Q: The target is a bacterial methylated-DNA--protein-cysteine methyltransferase. Its sequence is: MNFIRGKVVYNLPVGDVLILSDGIFLKKLVFLNYEKVNFHYIENDCQILKKAEEFLINYFEKKIWYQFEFIDYNSLNPILKKTLKIPFGKFLYYSDFSKFPRYVGKILSLNVIPIFVPCHRVISKSGIGGYTPSIEIKKILLKHESIISF

The starting minibinder is: MEFKKTAKDLGLTEERYEKVRKAWIKKLKDVSEEDANIILELAEVFVLQTVKYGGDKSDDDFVEKSKDVVNLGIEDLKDAKAKAAKQ

This is the structural model for those sequences.
Amino acid sequence: MNFIRGKVVYNLPVGDVLILSDGIFLKKLVFLNYEKVNFHYIENDCQILKKAEEFLINYFEKKIWYQFEFIDYNSLNPILKKTLKIPFGKFLYYSDFSKFPRYVGKILSLNVIPIFVPCHRVISKSGIGGYTPSIEIKKILLKHESIISF
Amino acid sequence: MEFKKTAKDLGLTEERYEKVRKAWIKKLKDVSEEDANIILELAEVFVLQTVKYGGDKSDDDFVEKSKDVVNLGIEDLKDAKAKAAKQ
């Protein structure tokens, strides 16, 4: 069994972020200003976490987003997989996924590696929709991608 | 209504699945059998995904999340039927 490795990326527009890997895939992203860490991990800057940090810096500083190499794509549910096809600066509505848009939102809330799997790019026709752990993060991401203008 | 998945299929203990099924039956008792089967299929997918991605929950927390998805399915189906009736 692989140990869970973790690293904090400091001073992002969304605050400090904990990223976690099992040594094979990126496994979790935690928004530290909004969520509690209720699990143990080893502080270790493995190659996957170095590349994940680089991804986050490129995303926020250079507006570069790409399909991150170390995602377990075969384990993603179809709704989350569909979000990977939404380009930077583009969006879909919940109702574009299914006749059951509230259900779609519930499935999207299970995303454990936000930003890397861009569930924030799914919005409501009546507004930006919800976001776990906080809608403030979604506003920051959508503004960063110029999908909304505040 | 028709439960197509077993506790093993969903990655649940028999005890937890029984609690989930009881809650679903109660929520769906006033819904037509056709509508209940549609909503149950969605709810079973959500449970499977929650087990896969959602981390550990107490039985009470898990059951409450599973009830929420059924409620949301009911509301989505109401909206879809209302939209179709306006055509």
């Amino acid at each position: 069994m692989n140990f869970i490795r973790g690293k904090v990326v400091y001073n992002l527009p969304v605050g400090d972020v904990l990223i976690l890997s099992d040594g094979i895939f990126l496994k979790k992203l935690v928004f530290l200003n909004y969520e509690k860490v209720n699990f143990h991990y080893i502080e270790n800057d493995c190659q996957i976490l170095k590349k994940a940090e680089e991804f986050l810096i490129n995303y926020f500083e250079k507006k570069i987003w790409y399909q991150f190499e170390f995602i377990d794509y075969n384990s993603l549910n179809p709704i989350l997989k569909k979000t990977l096809k939404i380009p930077f600066g583009k969006f879909l509505y919940y109702s574009d996924f299914s006749k059951f848009p509230r259900y779609v939102g519930k499935i999207l809330s299970l995303n454990v590696i936000p930003i890397f799997v861009p569930c924030h790019r799914v919005i409501s026709k009546s507004g930006i929709g919800g976001y776990t752990p906080s809608i403030e993060i979604k506003k920051i991401l959508l503004k960063h991608e110029s999908i909304i203008s505040f | 209504m028709e439960f197509k998945k077993t506790a093993k299929d969903l990655g649940l203990t028999e005890e937890r699945y029984e609690k989930v099924r009881k809650a679903w039956i109660k929520k769906l008792k006033d819904v037509s059998e056709e509508d209940a089967n549609i909503i149950l299929e969605l709810a079973e997918v959500f449970v499977l995904q929650t087990v896969k991605y959602g981390g550990d929950k107490s039985d009470d927390d898990f059951v409450e999340k599973s009830k929420d998805v059924v409620n949301l399915g009911i509301e989505d189906l109401k909206d879809a039927k209302a939209k179709a009736a306006k055509q």

A: All structures and binding changes here are computed, not measured.

Q: By your best estimate, does p.Lys57Glu strengthen, weaken or preserve binding?

A: It preserves it, by this estimate, so the starting design remains the current lead. Binder position 57 lies in a loop and makes no lasting target contact with either charge. Elsewhere, binder Tyr53 picks up a contact with target Val112, without evident benefit.

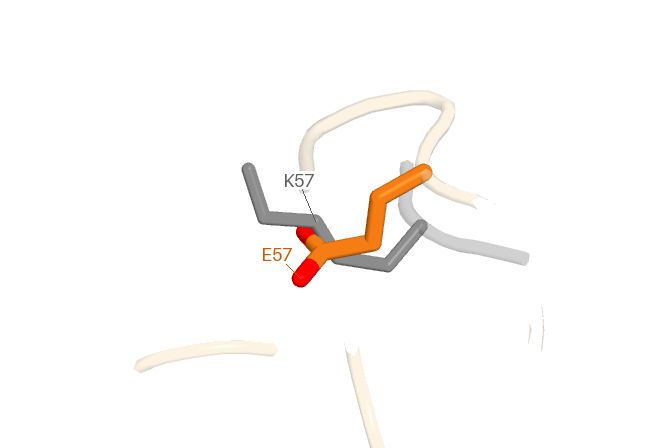
The site of p.Lys57Glu, with the old side chain gray, the new one orange, and no target residue (blue in the close-ups) near enough to draw. In every panel, a dashed line is a polar contact in that particular model; the discussion ignores those that don't recur across predictions.

Q: Is the p.Phe46His mutant worse at binding than the current lead?

A: Yes, it is predicted to be far worse. Phe46, on the binder's second helix, rests against target Lys106, Ile107 and Leu110. With histidine, no reliable bound arrangement emerges. The smaller, more polar ring probably suits this greasy patch poorly.

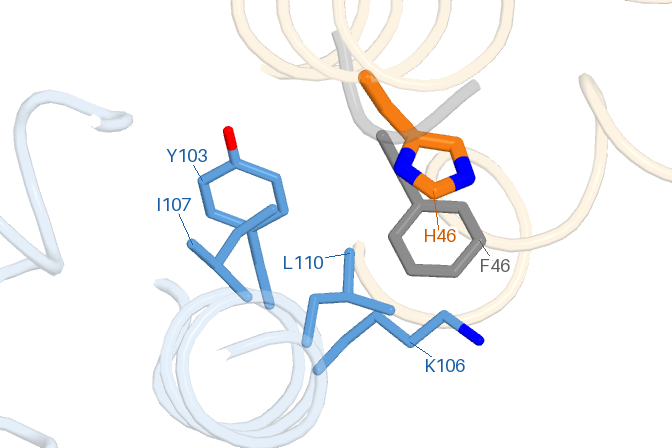
The p.Phe46His change beside target Tyr103, Lys106, Ile107 and Leu110.

Q: Were the binder to carry p.Glu75Asp, how would it fare?

A: Likely far worse than the current lead. Position 75, on the binder's third helix, touches target Arg102 with either side chain, and binder Tyr53 gains the Val112 contact. These contacts don't explain the drop, though aspartate's shorter reach and weaker preference for helices might contribute.

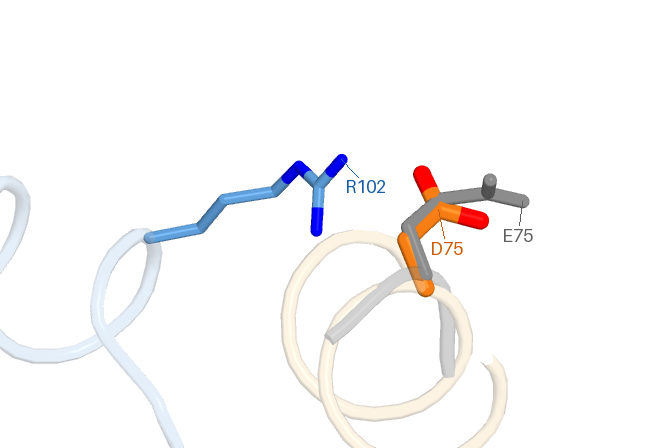
The p.Glu75Asp change beside target Arg102.

Q: What does p.Asp76Glu do to affinity?

A: It lowers predicted affinity sharply. Asp76, on the binder's third helix, nestles against target Phe100, Pro101 and Arg102, hydrogen-bonds to the backbone of Arg102 and Tyr103, and forms a salt bridge with Arg102. Glutamate keeps the charge, yet the mutant cannot be placed on the target with confidence. Its extra carbon presumably pushes the carboxylate out of register.

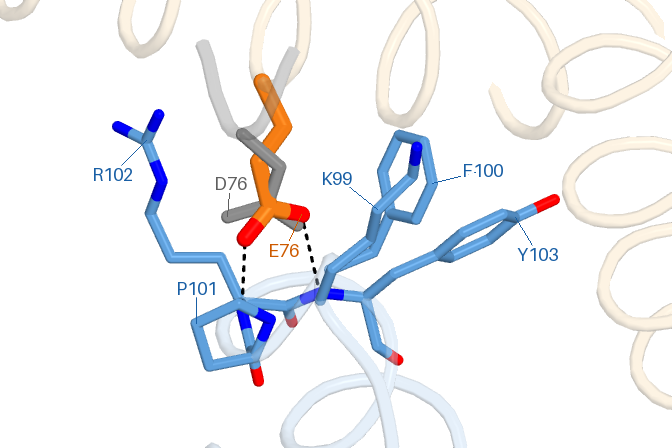
The p.Asp76Glu change with target Lys99, Phe100, Pro101, Arg102 and Tyr103.

Q: Following p.Gln49Glu, how does the binder compare with the current lead?

A: It is predicted to bind better, and becomes the current lead. On the binder's second helix, both side chains touch and hydrogen-bond to target Asn77. Binder Tyr53 gains the Val112 contact, while binder Lys52 stops leaning on target Ser75. The Val112 contact also appeared in mutants that did not improve, so a likelier reason is that the carboxylate accepts a stronger hydrogen bond or suits this lysine-rich target.

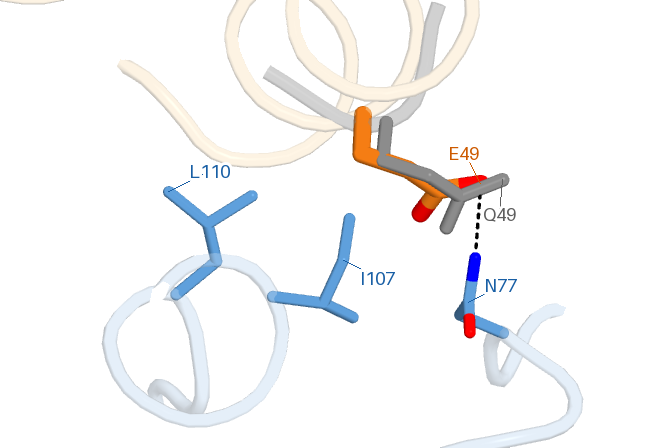
The p.Gln49Glu change with target Asn77, Ile107 and Leu110.

Q: How does p.Leu42Gly affect recognition of the target?

A: Predicted recognition suffers badly. Leu42, on the binder's second helix, lies against target Phe100 and Tyr103, and its backbone hydrogen-bonds to Tyr103. The glycine mutant has no dependable docking position. Removing the side chain probably leaves a gap beside those aromatic rings and loosens the helix.

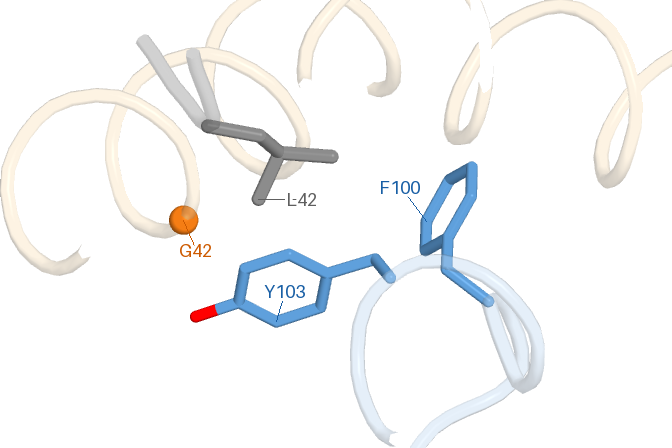
The p.Leu42Gly change beside target Phe100 and Tyr103.

Q: Would you expect p.Asp76Phe to strengthen, weaken or preserve binding?

A: I would expect it to weaken binding greatly, and the modelled complex becomes uncertain. Phenylalanine can form neither aspartate's salt bridge with target Arg102 nor its hydrogen bonds to the target backbone. Together with the glutamate result, this suggests the site needs both a carboxylate and a short side chain.

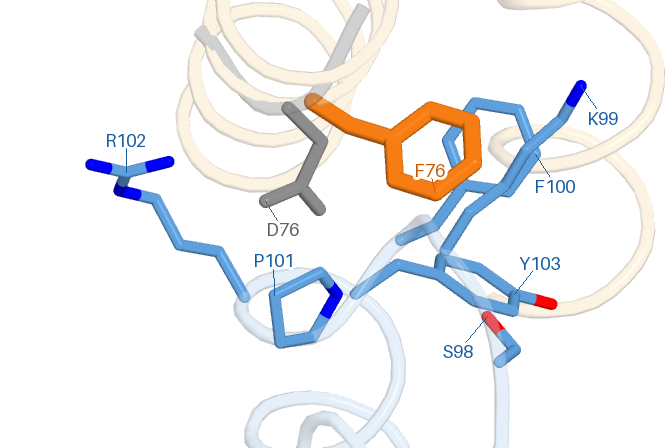
The p.Asp76Phe mutant laid onto the earlier design's pose, with target Ser98 through Tyr103.

Q: Does p.Leu72Met make a worse binder than the current lead?

A: No, it is predicted to be equivalent, and leucine stays. On the binder's third helix, both residues lie against target Arg102 and Lys106. Methionine is similar in size and also nonpolar, so it plausibly fills the same role.

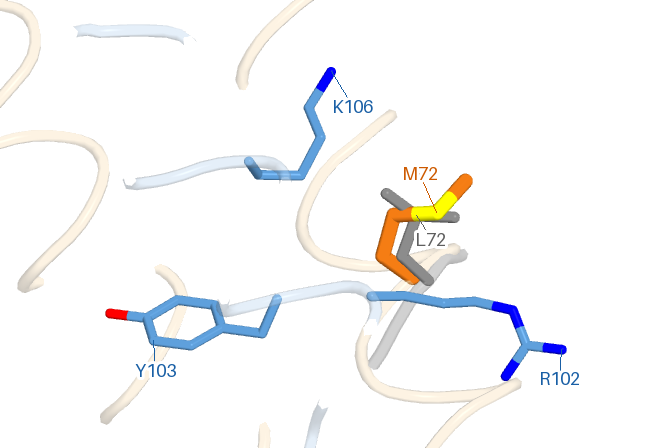
The p.Leu72Met change with target Arg102, Tyr103 and Lys106.

Q: How would a binder carrying p.Tyr53Ser fare?

A: Likely worse than the current lead. Tyr53, on the binder's second helix, hydrogen-bonds to the backbone of target Ser75 and touches Val112. Serine only grazes target Leu110 and Val112. The lost contacts may matter, but so may placing a small polar residue, less comfortable in a helix, beside nonpolar side chains.

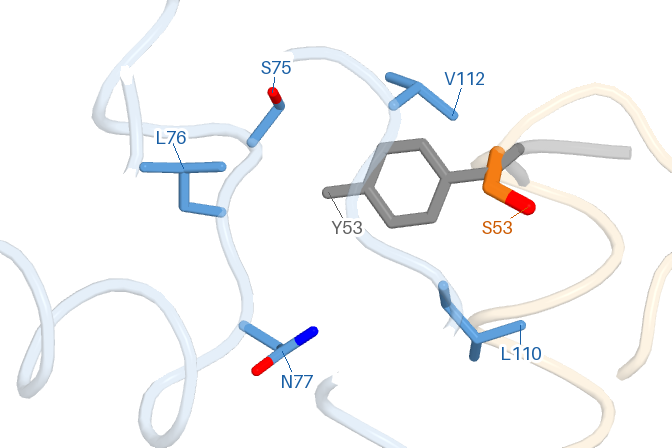
The p.Tyr53Ser change with target Ser75, Leu76, Asn77, Leu110 and Val112.

Q: What happens to affinity with p.Ala80Glu?

A: Nothing meaningful; predicted affinity holds steady, and the change is not kept. Ala80, on the binder's third helix, just brushes target Lys99. Glutamate makes fuller contact but no salt bridge, and binder Tyr53 loses its hydrogen bond to target Ser75. Opposite charges side by side do not guarantee a gain.

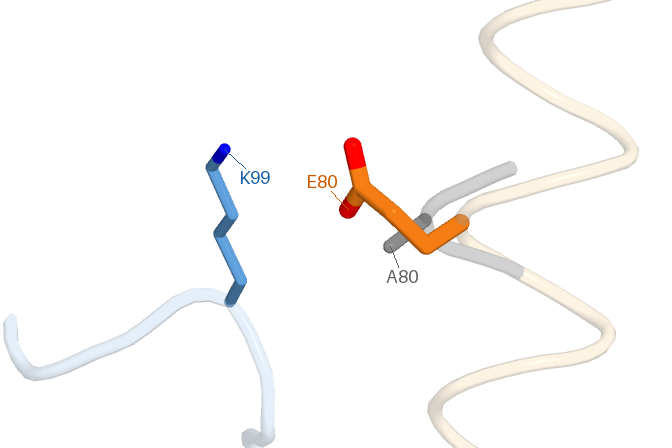
The p.Ala80Glu change beside target Lys99.

Q: After p.Val45Ile, how does binding compare with the current lead?

A: It is modelled as worse. Val45, on the binder's second helix, lightly touches target Asn77 and Tyr103, whereas isoleucine skims only Tyr103. Such faint contacts explain little, though the extra carbon may be awkward to accommodate.

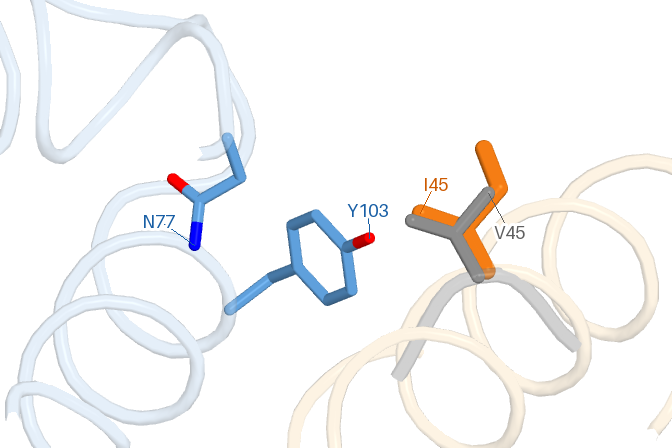
The p.Val45Ile change with target Asn77 and Tyr103.

Q: Could you help me understand the effect of p.Asp79Glu on recognition?

A: Predicted recognition looks essentially the same, so aspartate stays. Either acid, from the binder's third helix, forms a salt bridge with target Arg102, although binder Tyr53 loses its hydrogen bond to target Ser75 in the mutant. Unlike position 76, this site apparently leaves room for either length.

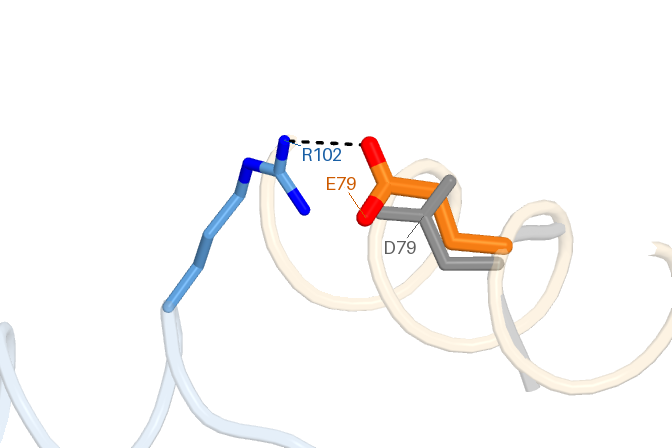
The p.Asp79Glu change beside target Arg102.

Q: What is your estimate for p.Phe46Glu: stronger, weaker or preserved binding?

A: Much weaker, by this estimate, with no convincing bound structure. The binder loses the ring that covered target Lys106, Ile107 and Leu110. Burying a charge against the two hydrophobic residues would be costly, and the nearby lysine apparently cannot compensate.

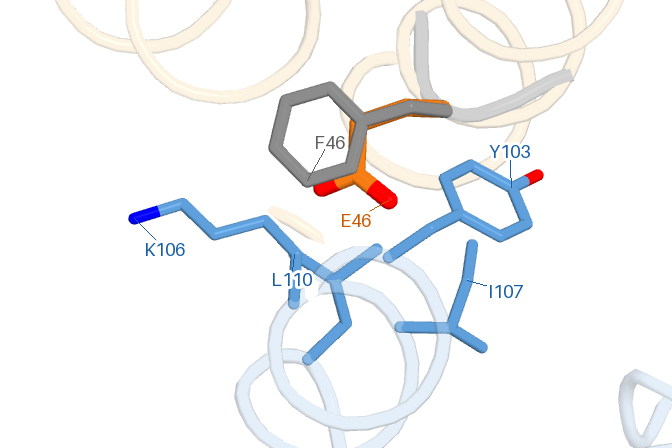
The p.Phe46Glu mutant laid onto the earlier design's pose, with target Tyr103, Lys106, Ile107 and Leu110.

Q: Is the p.Leu72Ala mutant worse than the current lead?

A: No, it is predicted to bind better, and becomes the current lead, retaining Glu49. Alanine still touches target Arg102 and Lys106, while a salt bridge between binder Asp68 and target Lys106 disappears. The contacts don't account for the gain. Since methionine merely matched leucine, a small, helix-friendly residue may give those long target side chains more room.

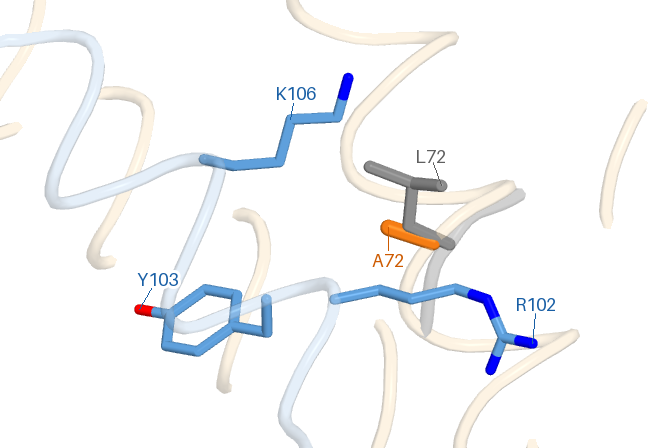
The p.Leu72Ala change with target Arg102, Tyr103 and Lys106.

Q: Were the binder to carry p.Tyr53Ala, how would it do?

A: Likely on par with the current lead, which keeps tyrosine. Like serine, alanine gives up the hydrogen bond to target Ser75 and only skirts Leu110 and Val112. The ring therefore seems dispensable here. Alanine may be better tolerated because it is nonpolar and favors helices, though the serine mutant also lacked binder Ala72, which clouds the comparison.

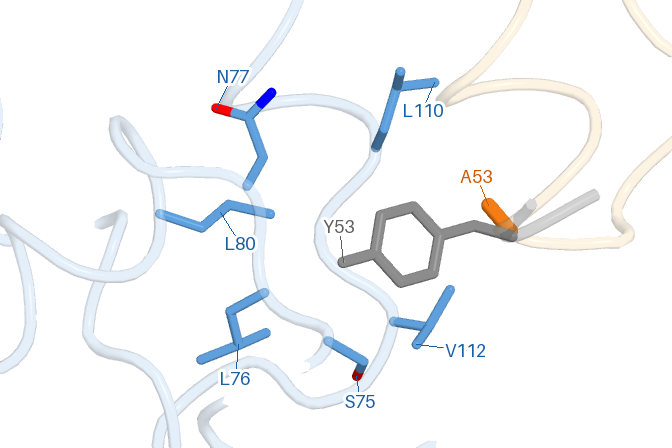
The p.Tyr53Ala change with target Ser75, Leu76, Asn77, Leu80, Leu110 and Val112.

Q: What does p.Arg21Lys do to affinity?

A: Predicted affinity holds steady, and arginine stays. Position 21 is on the binder's first helix, where neither residue engages the target consistently, and the positive charge is conserved.

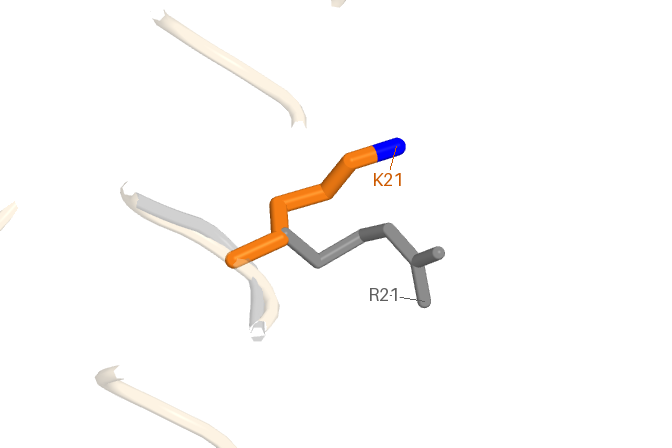
The site of p.Arg21Lys, with no target residue near enough to draw.

Q: Following p.Phe46Tyr, how does the binder compare with the current lead?

A: It is expected to bind comparably, so phenylalanine stays. Tyrosine keeps the contacts with target Lys106, Ile107 and Leu110. Set against histidine and glutamate, this suggests that the six-membered aromatic ring is what counts, with an added hydroxyl tolerated.

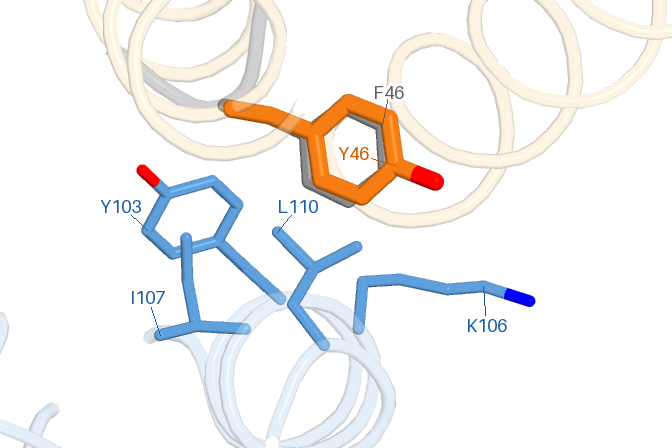
The p.Phe46Tyr change with target Tyr103, Lys106, Ile107 and Leu110.

Q: How does p.Lys5Met affect recognition?

A: It looks essentially the same in the prediction, and the change is not kept. Position 5 sits in a loop near the binder's N-terminus, and neither side chain holds a contact with the target.

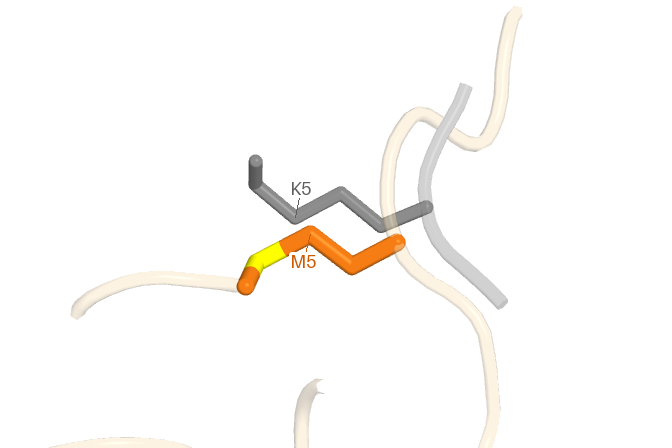
The site of p.Lys5Met, with no target residue near enough to draw.

Q: Which design is best overall?

A: The one carrying p.Gln49Glu and p.Leu72Ala, predicted to bind far better than the start, with a confidently modelled interface. Its sequence is: MEFKKTAKDLGLTEERYEKVRKAWIKKLKDVSEEDANIILELAEVFVLETVKYGGDKSDDDFVEKSKDVVNAGIEDLKDAKAKAAKQ

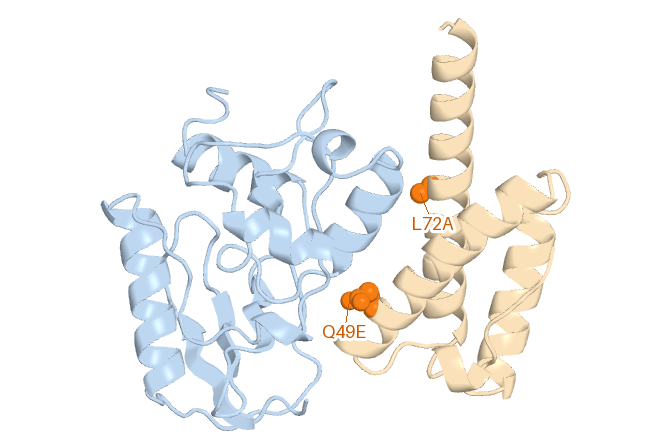
The final complex, with the target pale blue, the binder pale orange, and the side chains that differ from the start as orange spheres.

Q: What does this target want from a binder?

A: The predictions favor a hydrophobic center with precisely placed acids beside it, presented by the binder's second and third helices. Binder Leu42 covers target Phe100 and Tyr103, supported by the untested Ile38, Val69 and Leu77. Binder position 46 needs phenylalanine or tyrosine against target Lys106, Ile107 and Leu110.

Around target Arg102, they favor aspartate at binder position 76, glutamate at 75, either acid at 79, and a small alanine at 72. Facing target Asn77, glutamate is preferred to glutamine at binder position 49. Position 53 accepts tyrosine or alanine.

They disfavor glycine at binder position 42, isoleucine at 45, histidine or glutamate at 46, serine at 53, a shorter acid at 75, and a longer or aromatic side chain at 76. The changes tried away from the interface offer no predicted gain.